# Substitutions in a nanobody against a PadR family regulator

Target, a PadR family transcriptional regulator from Eubacteriales: MKLPMRFRILTLIAKKDTLSDVDIFEALKSEYGTEGQYRKSEIIMHLHSLRAAGLLEDCAVSLNEKGDLQESFKLTDFGRSRLNLLPRDWRDKIGVSGGRLTA

Starting nanobody (VHH): EVQLVESGGRLVRTGGSLRLSCAASGFTVSTYNMGWFRQAPGKEREVVAAILSRSGTAWHADFVKGRFTISRDNAKNTVYLQMNSLKPEDTAVYYCAADPEGSTIGVNSAAYWGQGTQVTVSS

Computed backbone of the complex, before any changes:
């Protein structure tokens, strides 16, 4: 089941603990790369929307190899709790074991 | 039209302080990534400090940590660089830059640049 891009971003960060906006853009290319919504501006908008909703927090700003700054994100405790709302196949893929507590 | 006007650069002695200002027009500073850059004679331009648009997160290069502080005044649409404990190696032209897209800003990605302000630190 293909997720809405906002939720796919959450699953990417959940598996890796932290990811930069550049890492997320590249990671989404194989699944979303032919879609009109696969644009840097859209992905950055989703990251900031998710932060404003309290699901993500920015955790670091660092200089990348190209000489540009990049911003990294991680899930908040609230954001991790929202992973329970994912379809079961996705919860299994990312290792979210919440069935007994959410039943 | 986007414009960035730096001011405040001057000659100071080692150990002195300066505050640089970057007055912006044509956009709201809180919606753009903003940065201070410098270029010393014979050297490549380098990022000194930045403040990111949506998070307001500030970043400072290691060579200025504890000495320089970037800040943003949204009411005045202005970005500042407070420079303390100045050293002769801080001598450079300092540039303000802005980037409306992306999550960050860099030497190669900044869309708009000011004309620069000269900072000279004498021994």
């Amino acid at each position: 089941m293909k997720l809405p891009m906002r939720f796919r971003i959450l699953t990417l960060i959940a598996k890796k603990d932290t990811l930069s906006d550049v890492d997320i853009f590249e990671a989404l290319k194989s699944e979303y790369g032919t879609e009109g919504q696969y644009r840097k501006s859209e992905i950055i908008m989703h990251l900031h929307s998710l932060r404003a909703a309290g699901l993500l927090e920015d955790c670091a700003v660092s200089l990348n190899e190209k000489g540009d700054l990049q911003e990294s994100f991680k899930l908040t405790d609230f954001g991790r709790s929202r992973l329970n709302l994912l379809p079961r196949d996705w919860r299994d893929k990312i290792g979210v074991s919440g069935g007994r507590l959410t039943a | 039209e986007v414009q960035l006007v730096e001011s405040g650069g001057r000659l100071v002695r080692t150990g002195g302080s300066l505050r640089l200002s970057c007055a912006a027009s044509g956009f709201t500073v809180s919606t753009y990534n903003m940065g201070w850059f410098r270029q010393a004679p014979g050297k490549e331009r380098e990022v000194v400090a930045a403040i990111l648009s949506r998070s307001g997160t500030a970043w400072h290069a290691d060579f200025v940590k504890g000495r320089f502080t970037i800040s943003r005044d949204n009411a005045k649409n202005t970005v500042y660089l407070q420079m303390n404990s100045l050293k002769p190696e801080d001598t450079a032209v300092y540039y303000c830059a802005a980037d409306p897209e992306g999550s960050t800003i860099g030497v190669n990605s900044a869309a708009y640049w000011g004309q620069g302000t000269q900072v000279t630190v004498s021994s």

The site combined a helical surface, including target I44, H48 and R51, with strands spanning target D58 to E71. The strands offered hydrophobic V61, L63 and L69 beside acidic D58, D68 and E71. The binder engaged mainly through CDR2 and CDR3.

All structures and effects described here were predicted computationally and evaluated at the interface, not measured. Numbering is sequential along each chain, not an antibody scheme. Each variant was built on and compared with the best design so far, the incumbent.

## 1. W59E + G102W

Binder W59 in CDR2 lay against target V61, L63 and L69, while G102 in CDR3 grazed target I44. The variant's predicted affinity decreased, and no reliable pose emerged. Placing a charge on the hydrophobic patch or crowding the helix could each have been responsible.

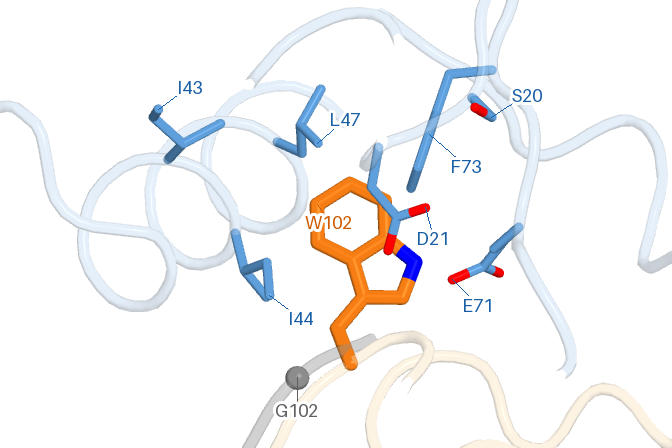
G102W overlaid on the earlier pose near target D21 and I44, with the old side chain gray, the new one orange and target residues blue. Only one of the repeated predictions is pictured each time, with dashes for its possible hydrogen bonds; the text follows the consensus of the predictions, so the two can differ.

## 2. T104N

Binder T104 in CDR3 rested against target L69. Modelled target engagement improved, and T104N was carried forward. Asparagine hydrogen-bonded to target D21 and the L69 backbone, suggesting that its amide reached polar partners that the shorter threonine could not.

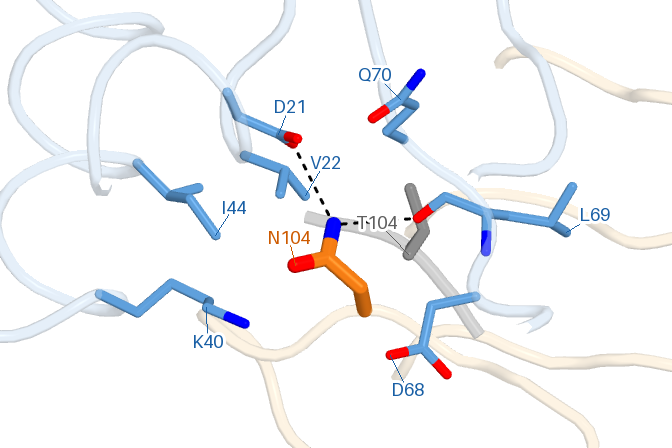
T104N among target D21, K40, D68 and L69.

## 3. T57R

In the incumbent, T57 in CDR2 touched target V61. The expected effect on affinity was beneficial, and T57R was kept. Arginine lay along target D58, C59, A60 and V61, forming a salt bridge with D58 and a hydrogen bond to its backbone. Both length and positive charge probably suited this strand.

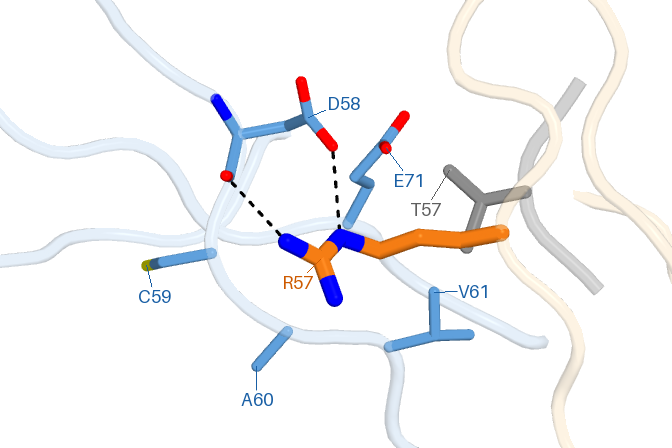
T57R beside target D58 through V61 and E71.

## 4. S55I + W59P + I105L

Binder S55 hydrogen-bonded to target E71, W59 covered target V61 and L69, and I105 touched target L69 and paired with its backbone. According to the model, binding fell sharply, with no dependable pose. Isoleucine removed a hydroxyl, and proline removed an aromatic surface while constraining the backbone, but the effects could not be separated.

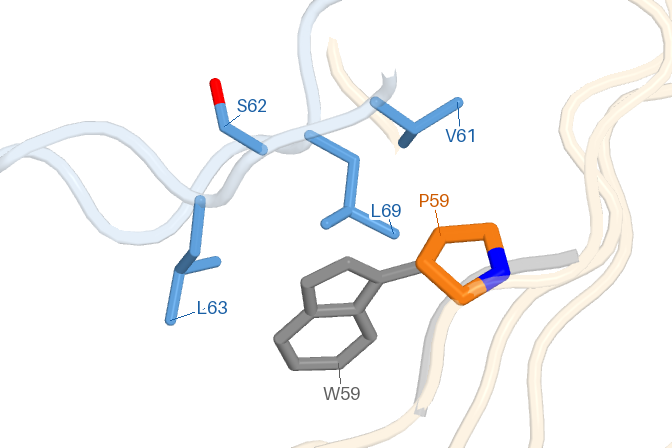
W59P superimposed on the earlier pose, with target V61, L63 and L69.

## 5. L52F

Binder L52 in CDR2 sat against target V61 and E71. Predicted affinity was maintained, and the incumbent stayed. Phenylalanine kept both contacts and reached target L69, while binder N104 gained contact with target D68. The extra packing apparently offered no net advantage.

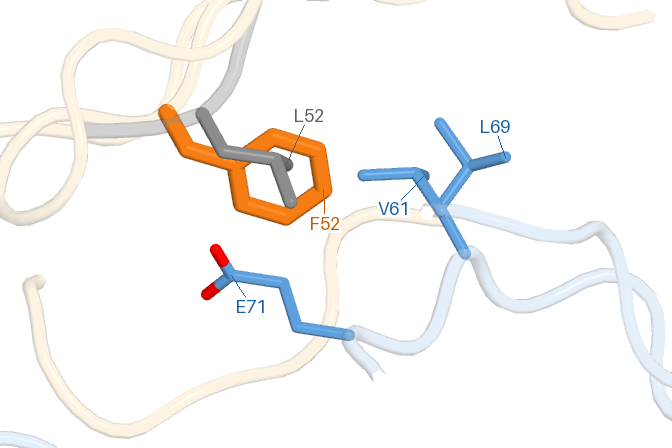
L52F with target V61, L69 and E71.

## 6. N104F

Binder N104 hydrogen-bonded to target D21, K40 and the L69 backbone. Computed engagement was reduced relative to the incumbent. The ring contacted target D21, V22, F25, K40, I44 and D68, and binder S109 lost its hydrogen bond to target D68. Broader packing seemingly did not repay the lost polar bonds.

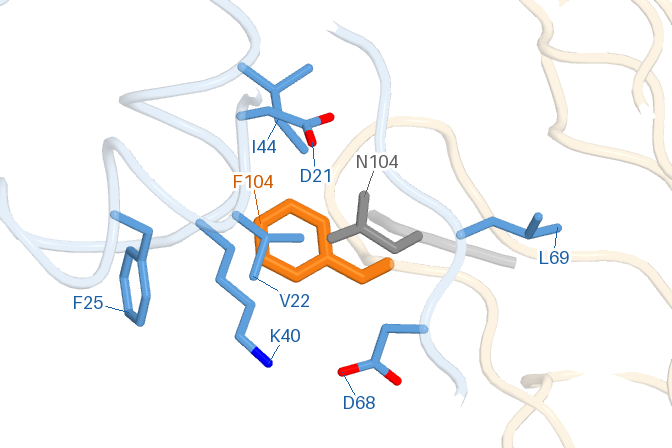
N104F amid target D21, V22, F25, K40 and I44.

## 7. R54D + R57M + W59L

Binder R54 touched target H48, R57 ran along target D58 to V61, and W59 covered target V61 and L69. The expected effect on affinity was strongly detrimental, and the binder could not be placed with confidence. Losing the salt bridge, shrinking the aromatic contact and adding an acid near an acidic site were all plausible causes.

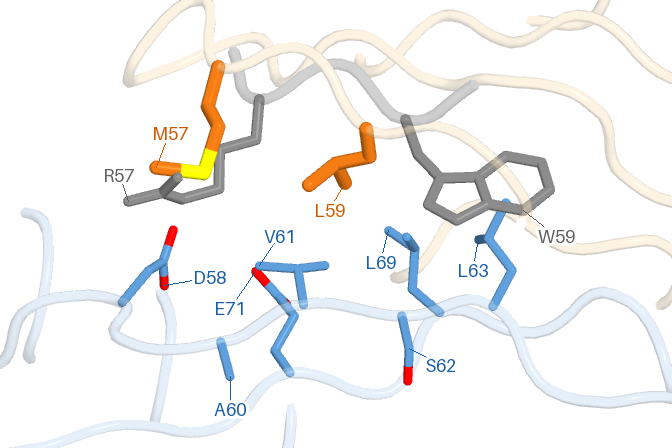
R57M and W59L with target D58, V61, L63 and L69.

## 8. R54L + D99N

Binder R54 in CDR2 leaned on target H48, while D99 in CDR3 had no persistent target contact. The model indicated increased binding, and both substitutions were carried forward.

L54 contacted target M45 and H48 and made a backbone hydrogen bond to target R51. Binder R57 gained a salt bridge with target E71 and N104 touched target D68, although packing of R57 on target A60 and of I105 on target L69 lapsed. Leucine plausibly suited the nonpolar part of the helix, but D99N may have contributed indirectly.

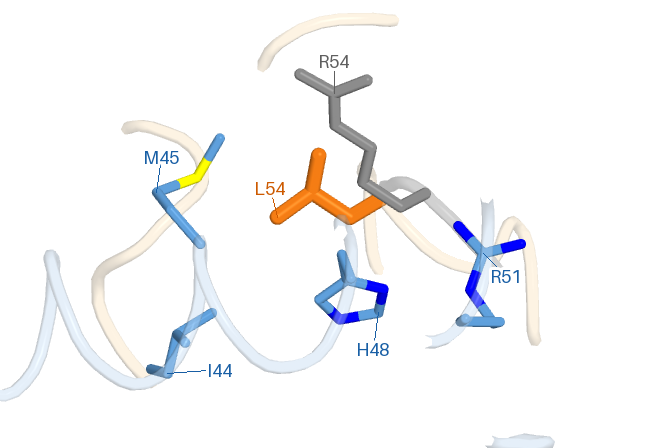
R54L beside target I44, M45, H48 and R51.

## 9. L52V + S55A + N104D

Binder L52 touched target V61 and E71, S55 hydrogen-bonded to that same E71, and N104 bonded to target D21 and the L69 backbone. Predicted affinity decreased greatly, leaving no trustworthy pose. Aspartate may have been repelled by target D21 and D68, while the smaller CDR2 residues may have loosened the hold on the strands.

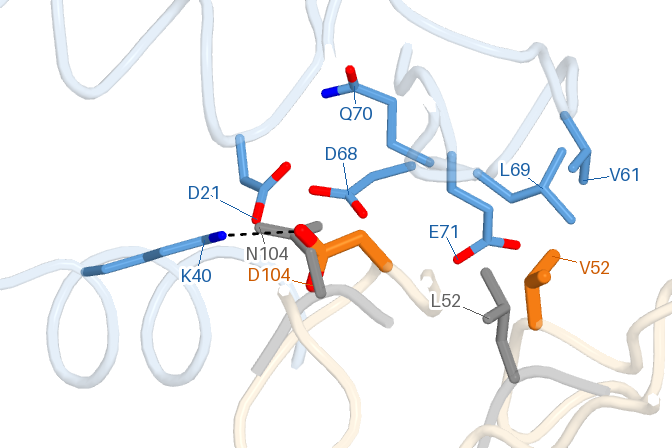
N104D and L52V with target D21, V61, D68 and E71.

## 10. N104T

Binder N104 bridged target D21 and the L69 backbone while touching target D68. Modelled engagement was much reduced. Threonine retained only the D68 contact, and binder R57 lost its salt bridge with target E71. This reversion supported the idea that the amide's reach mattered.

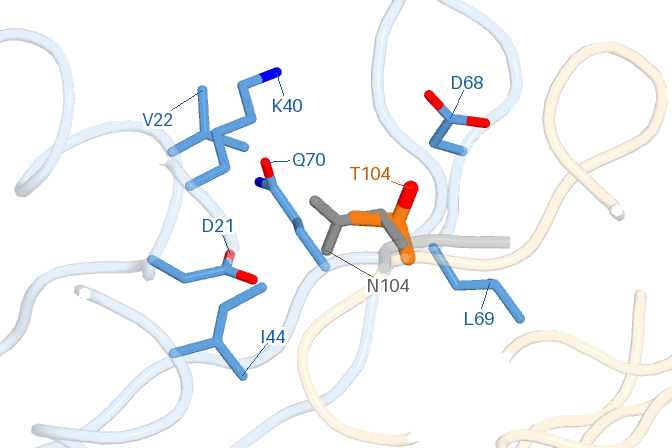
N104T near target D21, D68 and L69.

## 11. N104Y + I105L

Binder N104 hydrogen-bonded to target D21 and L69, and I105 paired backbone to backbone with that L69. Essentially no effect on affinity was expected, so neither substitution was kept. Tyrosine lay against target V22, K40, I44 and D68, and L105 preserved the backbone bond. Packing may have offset the lost amide bonds, though phenylalanine had not managed this. The tyrosine hydroxyl, L105 or the newer background could explain the difference.

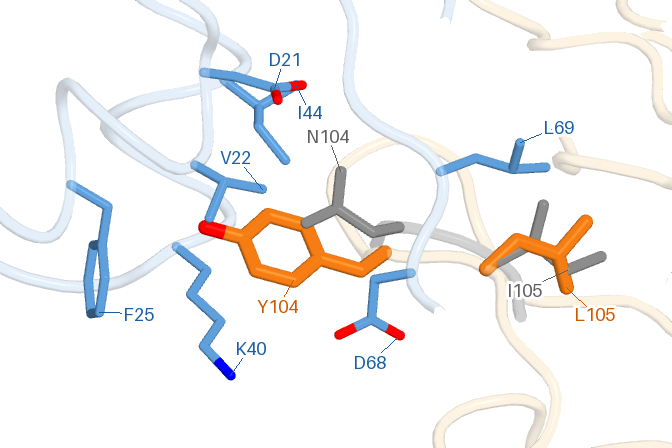
N104Y and I105L with target V22, K40, I44, D68 and L69.

## 12. G106E

Binder G106 in CDR3 only brushed target G67 and D68. According to the model, binding decreased sharply. Glutamate pressed against the like-charged target D68, binder N104 lost its contacts with target D21 and D68, and binder S109 lost its hydrogen bond. Repulsion and added bulk probably disturbed the surrounding loop.

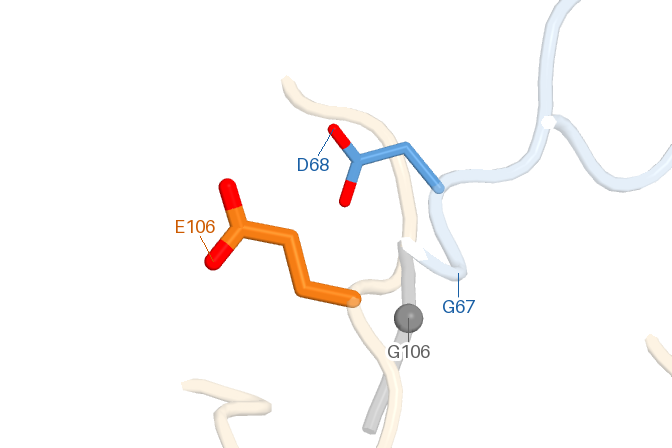
G106E next to target G67 and D68.

## 13. N104S

Binder N104 linked target D21 to the L69 backbone and rested on target D68. The variant's predicted affinity dropped steeply. Serine touched only D68, and binder R57 lost its bridge to target E71, although I105 regained packing on target L69. Like threonine, serine appeared too short to replace the amide.

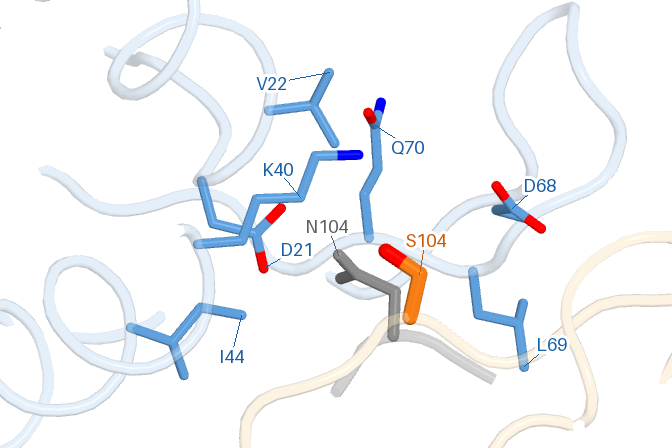
N104S with target D21, D68 and L69.

## 14. L52F

Binder L52 still contacted target V61 and E71, now in a design carrying R54L + D99N. Computed engagement fell far below the incumbent's.

Phenylalanine again added target L69, but other contacts shifted. Binder V47 moved from target L63 to L69, L54 left target M45, S55 replaced R57 in packing against target D58, and S103 hydrogen-bonded to target D21. A ring tolerated earlier seemed to force a costly rearrangement in this background.

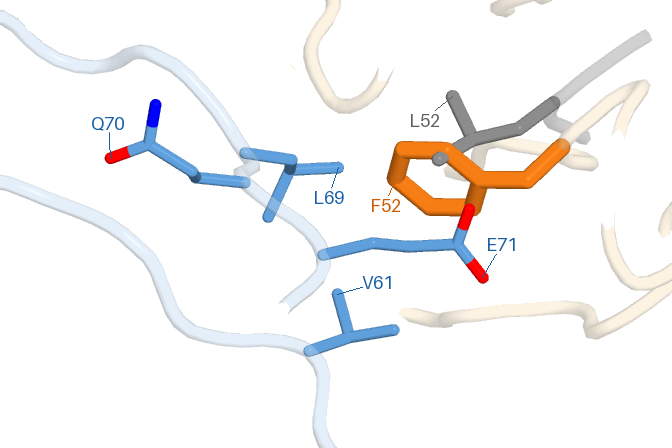
L52F among target V61, L69, Q70 and E71.

## 15. L54R + N104T

Binder L54 contacted target M45, H48 and R51, and N104 engaged target D21, D68 and L69. The expected effect on affinity was severely detrimental. R54 retained target M45 and H48 but lacked the bond to R51, T104 kept only target D68, and R57 lost its bridge to target E71. N104T alone had been similarly costly, so the share due to L54R remained unclear.

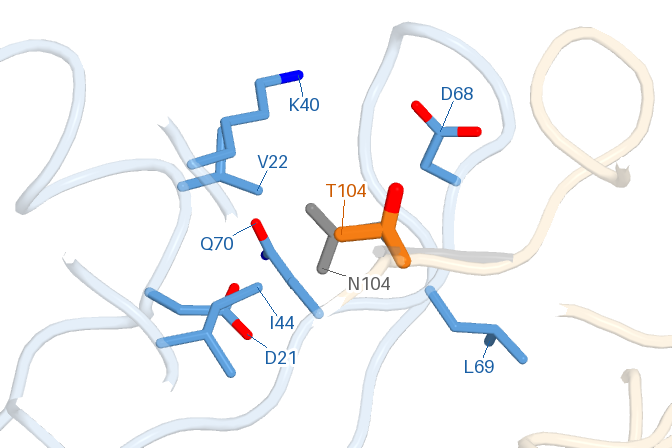
N104T beside target D21, K40, D68 and L69.

## 16. S53A + A58L + G102T

Binder S53 and A58 in CDR2 made no lasting target contact, and G102 skimmed target K40, S41 and I44. The model predicted increased binding, and this variant became the incumbent. T102 settled against target S41, I44 and M45, while A53 and L58 still lacked stable contacts. A compact side chain probably filled space beside the helix, although indirect help from the CDR2 substitutions could not be excluded.

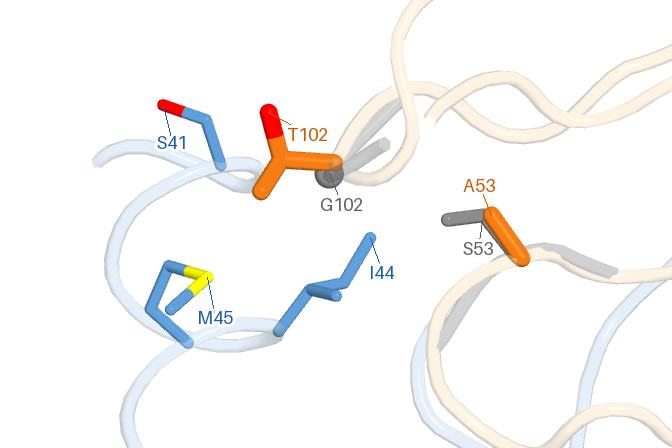
G102T and S53A with target S41, I44 and M45.

## 17. R57Y + W59M + V107S

Binder R57 formed a salt bridge with target D58, W59 covered target V61, L63 and L69, and V107 paired with the backbone of target G67. Predicted affinity decreased. Y57 lay on the strand without arginine's polar bonds, M59 missed target L63, and S107 scarcely reached target G67. Any of these losses might have outweighed a new contact between binder V47 and target L69.

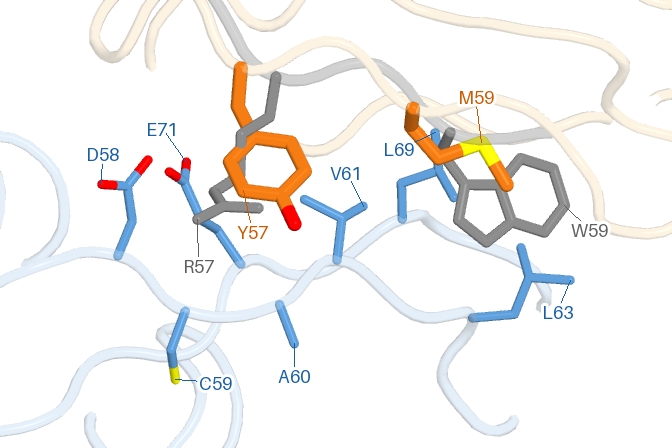
R57Y and W59M with target D58, V61, L63 and L69.

## 18. I105K

Binder I105 shared a backbone hydrogen bond with target L69. Modelled engagement was greatly reduced. Lysine made no stable contact, binder N104 lost target D21 and D68, and T102 lost target I44. New packing of N104 on target K40 and V107 on target L69 did not compensate. A hydrophobic side chain here probably helped hold the backbone in position.

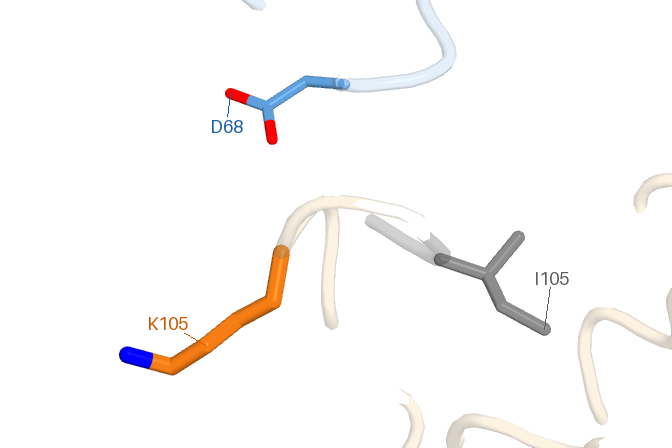
I105K near target D68, with the old binder overlaid on the new pose.

## 19. N104T

Binder N104 now hydrogen-bonded to target D21, K40 and the L69 backbone, and touched target D68. The expected effect on affinity was detrimental. Threonine again kept only D68, and binder T102 lost contact with target I44. The amide's bonds apparently still mattered in this background.

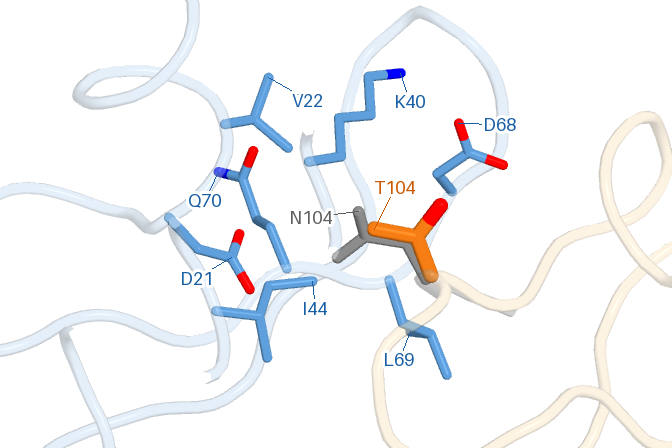
N104T amid target D21, K40, I44, D68 and L69.

## The final design

Variant 16 was the best overall, with predicted binding far better than the start. It carried S53A + R54L + T57R + A58L + D99N + G102T + N104 in place of T104, and its interface was modelled with confidence.

Final sequence: EVQLVESGGRLVRTGGSLRLSCAASGFTVSTYNMGWFRQAPGKEREVVAAILALSGRLWHADFVKGRFTISRDNAKNTVYLQMNSLKPEDTAVYYCAANPETSNIGVNSAAYWGQGTQVTVSS

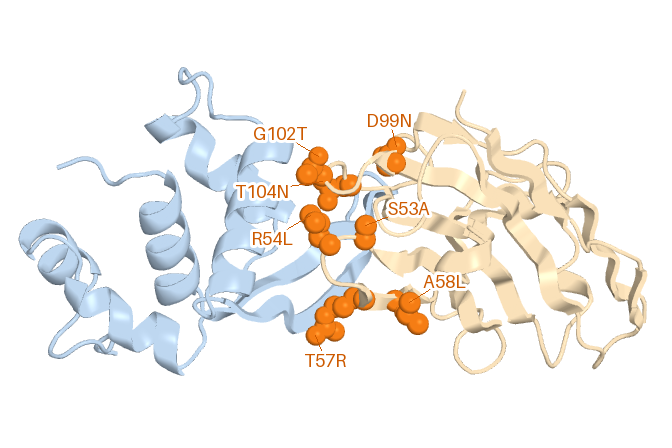
The final complex, with the target pale blue, the binder pale orange and side chains that differ from the start as orange spheres.

## What this target wants from a binder

The predictions most clearly favored two binder residues, each tested alone: asparagine at 104, bonding to target D21, K40 and the L69 backbone, and arginine at 57, lying along the strand and pairing with target D58. Threonine, serine and phenylalanine at 104 were disfavored, while tyrosine alongside I105L only broke even.

Against the helix, the predictions favored leucine at binder 54 and compact threonine at 102, though both arrived with other substitutions. Against the strands, the best design retained binder L52 and W59 for hydrophobic packing and S55 for its hydrogen bond to target E71; W59 and S55 were only ever replaced in combination. It also paired its CDR3 backbone with target L69 and G67, using hydrophobic residues at 105 and 107 around a glycine at 106.

The predictions argued against acidic side chains near target D21 and D68, lysine at binder 105, and phenylalanine at 52 once R54L + D99N was present. They gave no reward for extra packing bought at the expense of well-placed hydrogen bonds.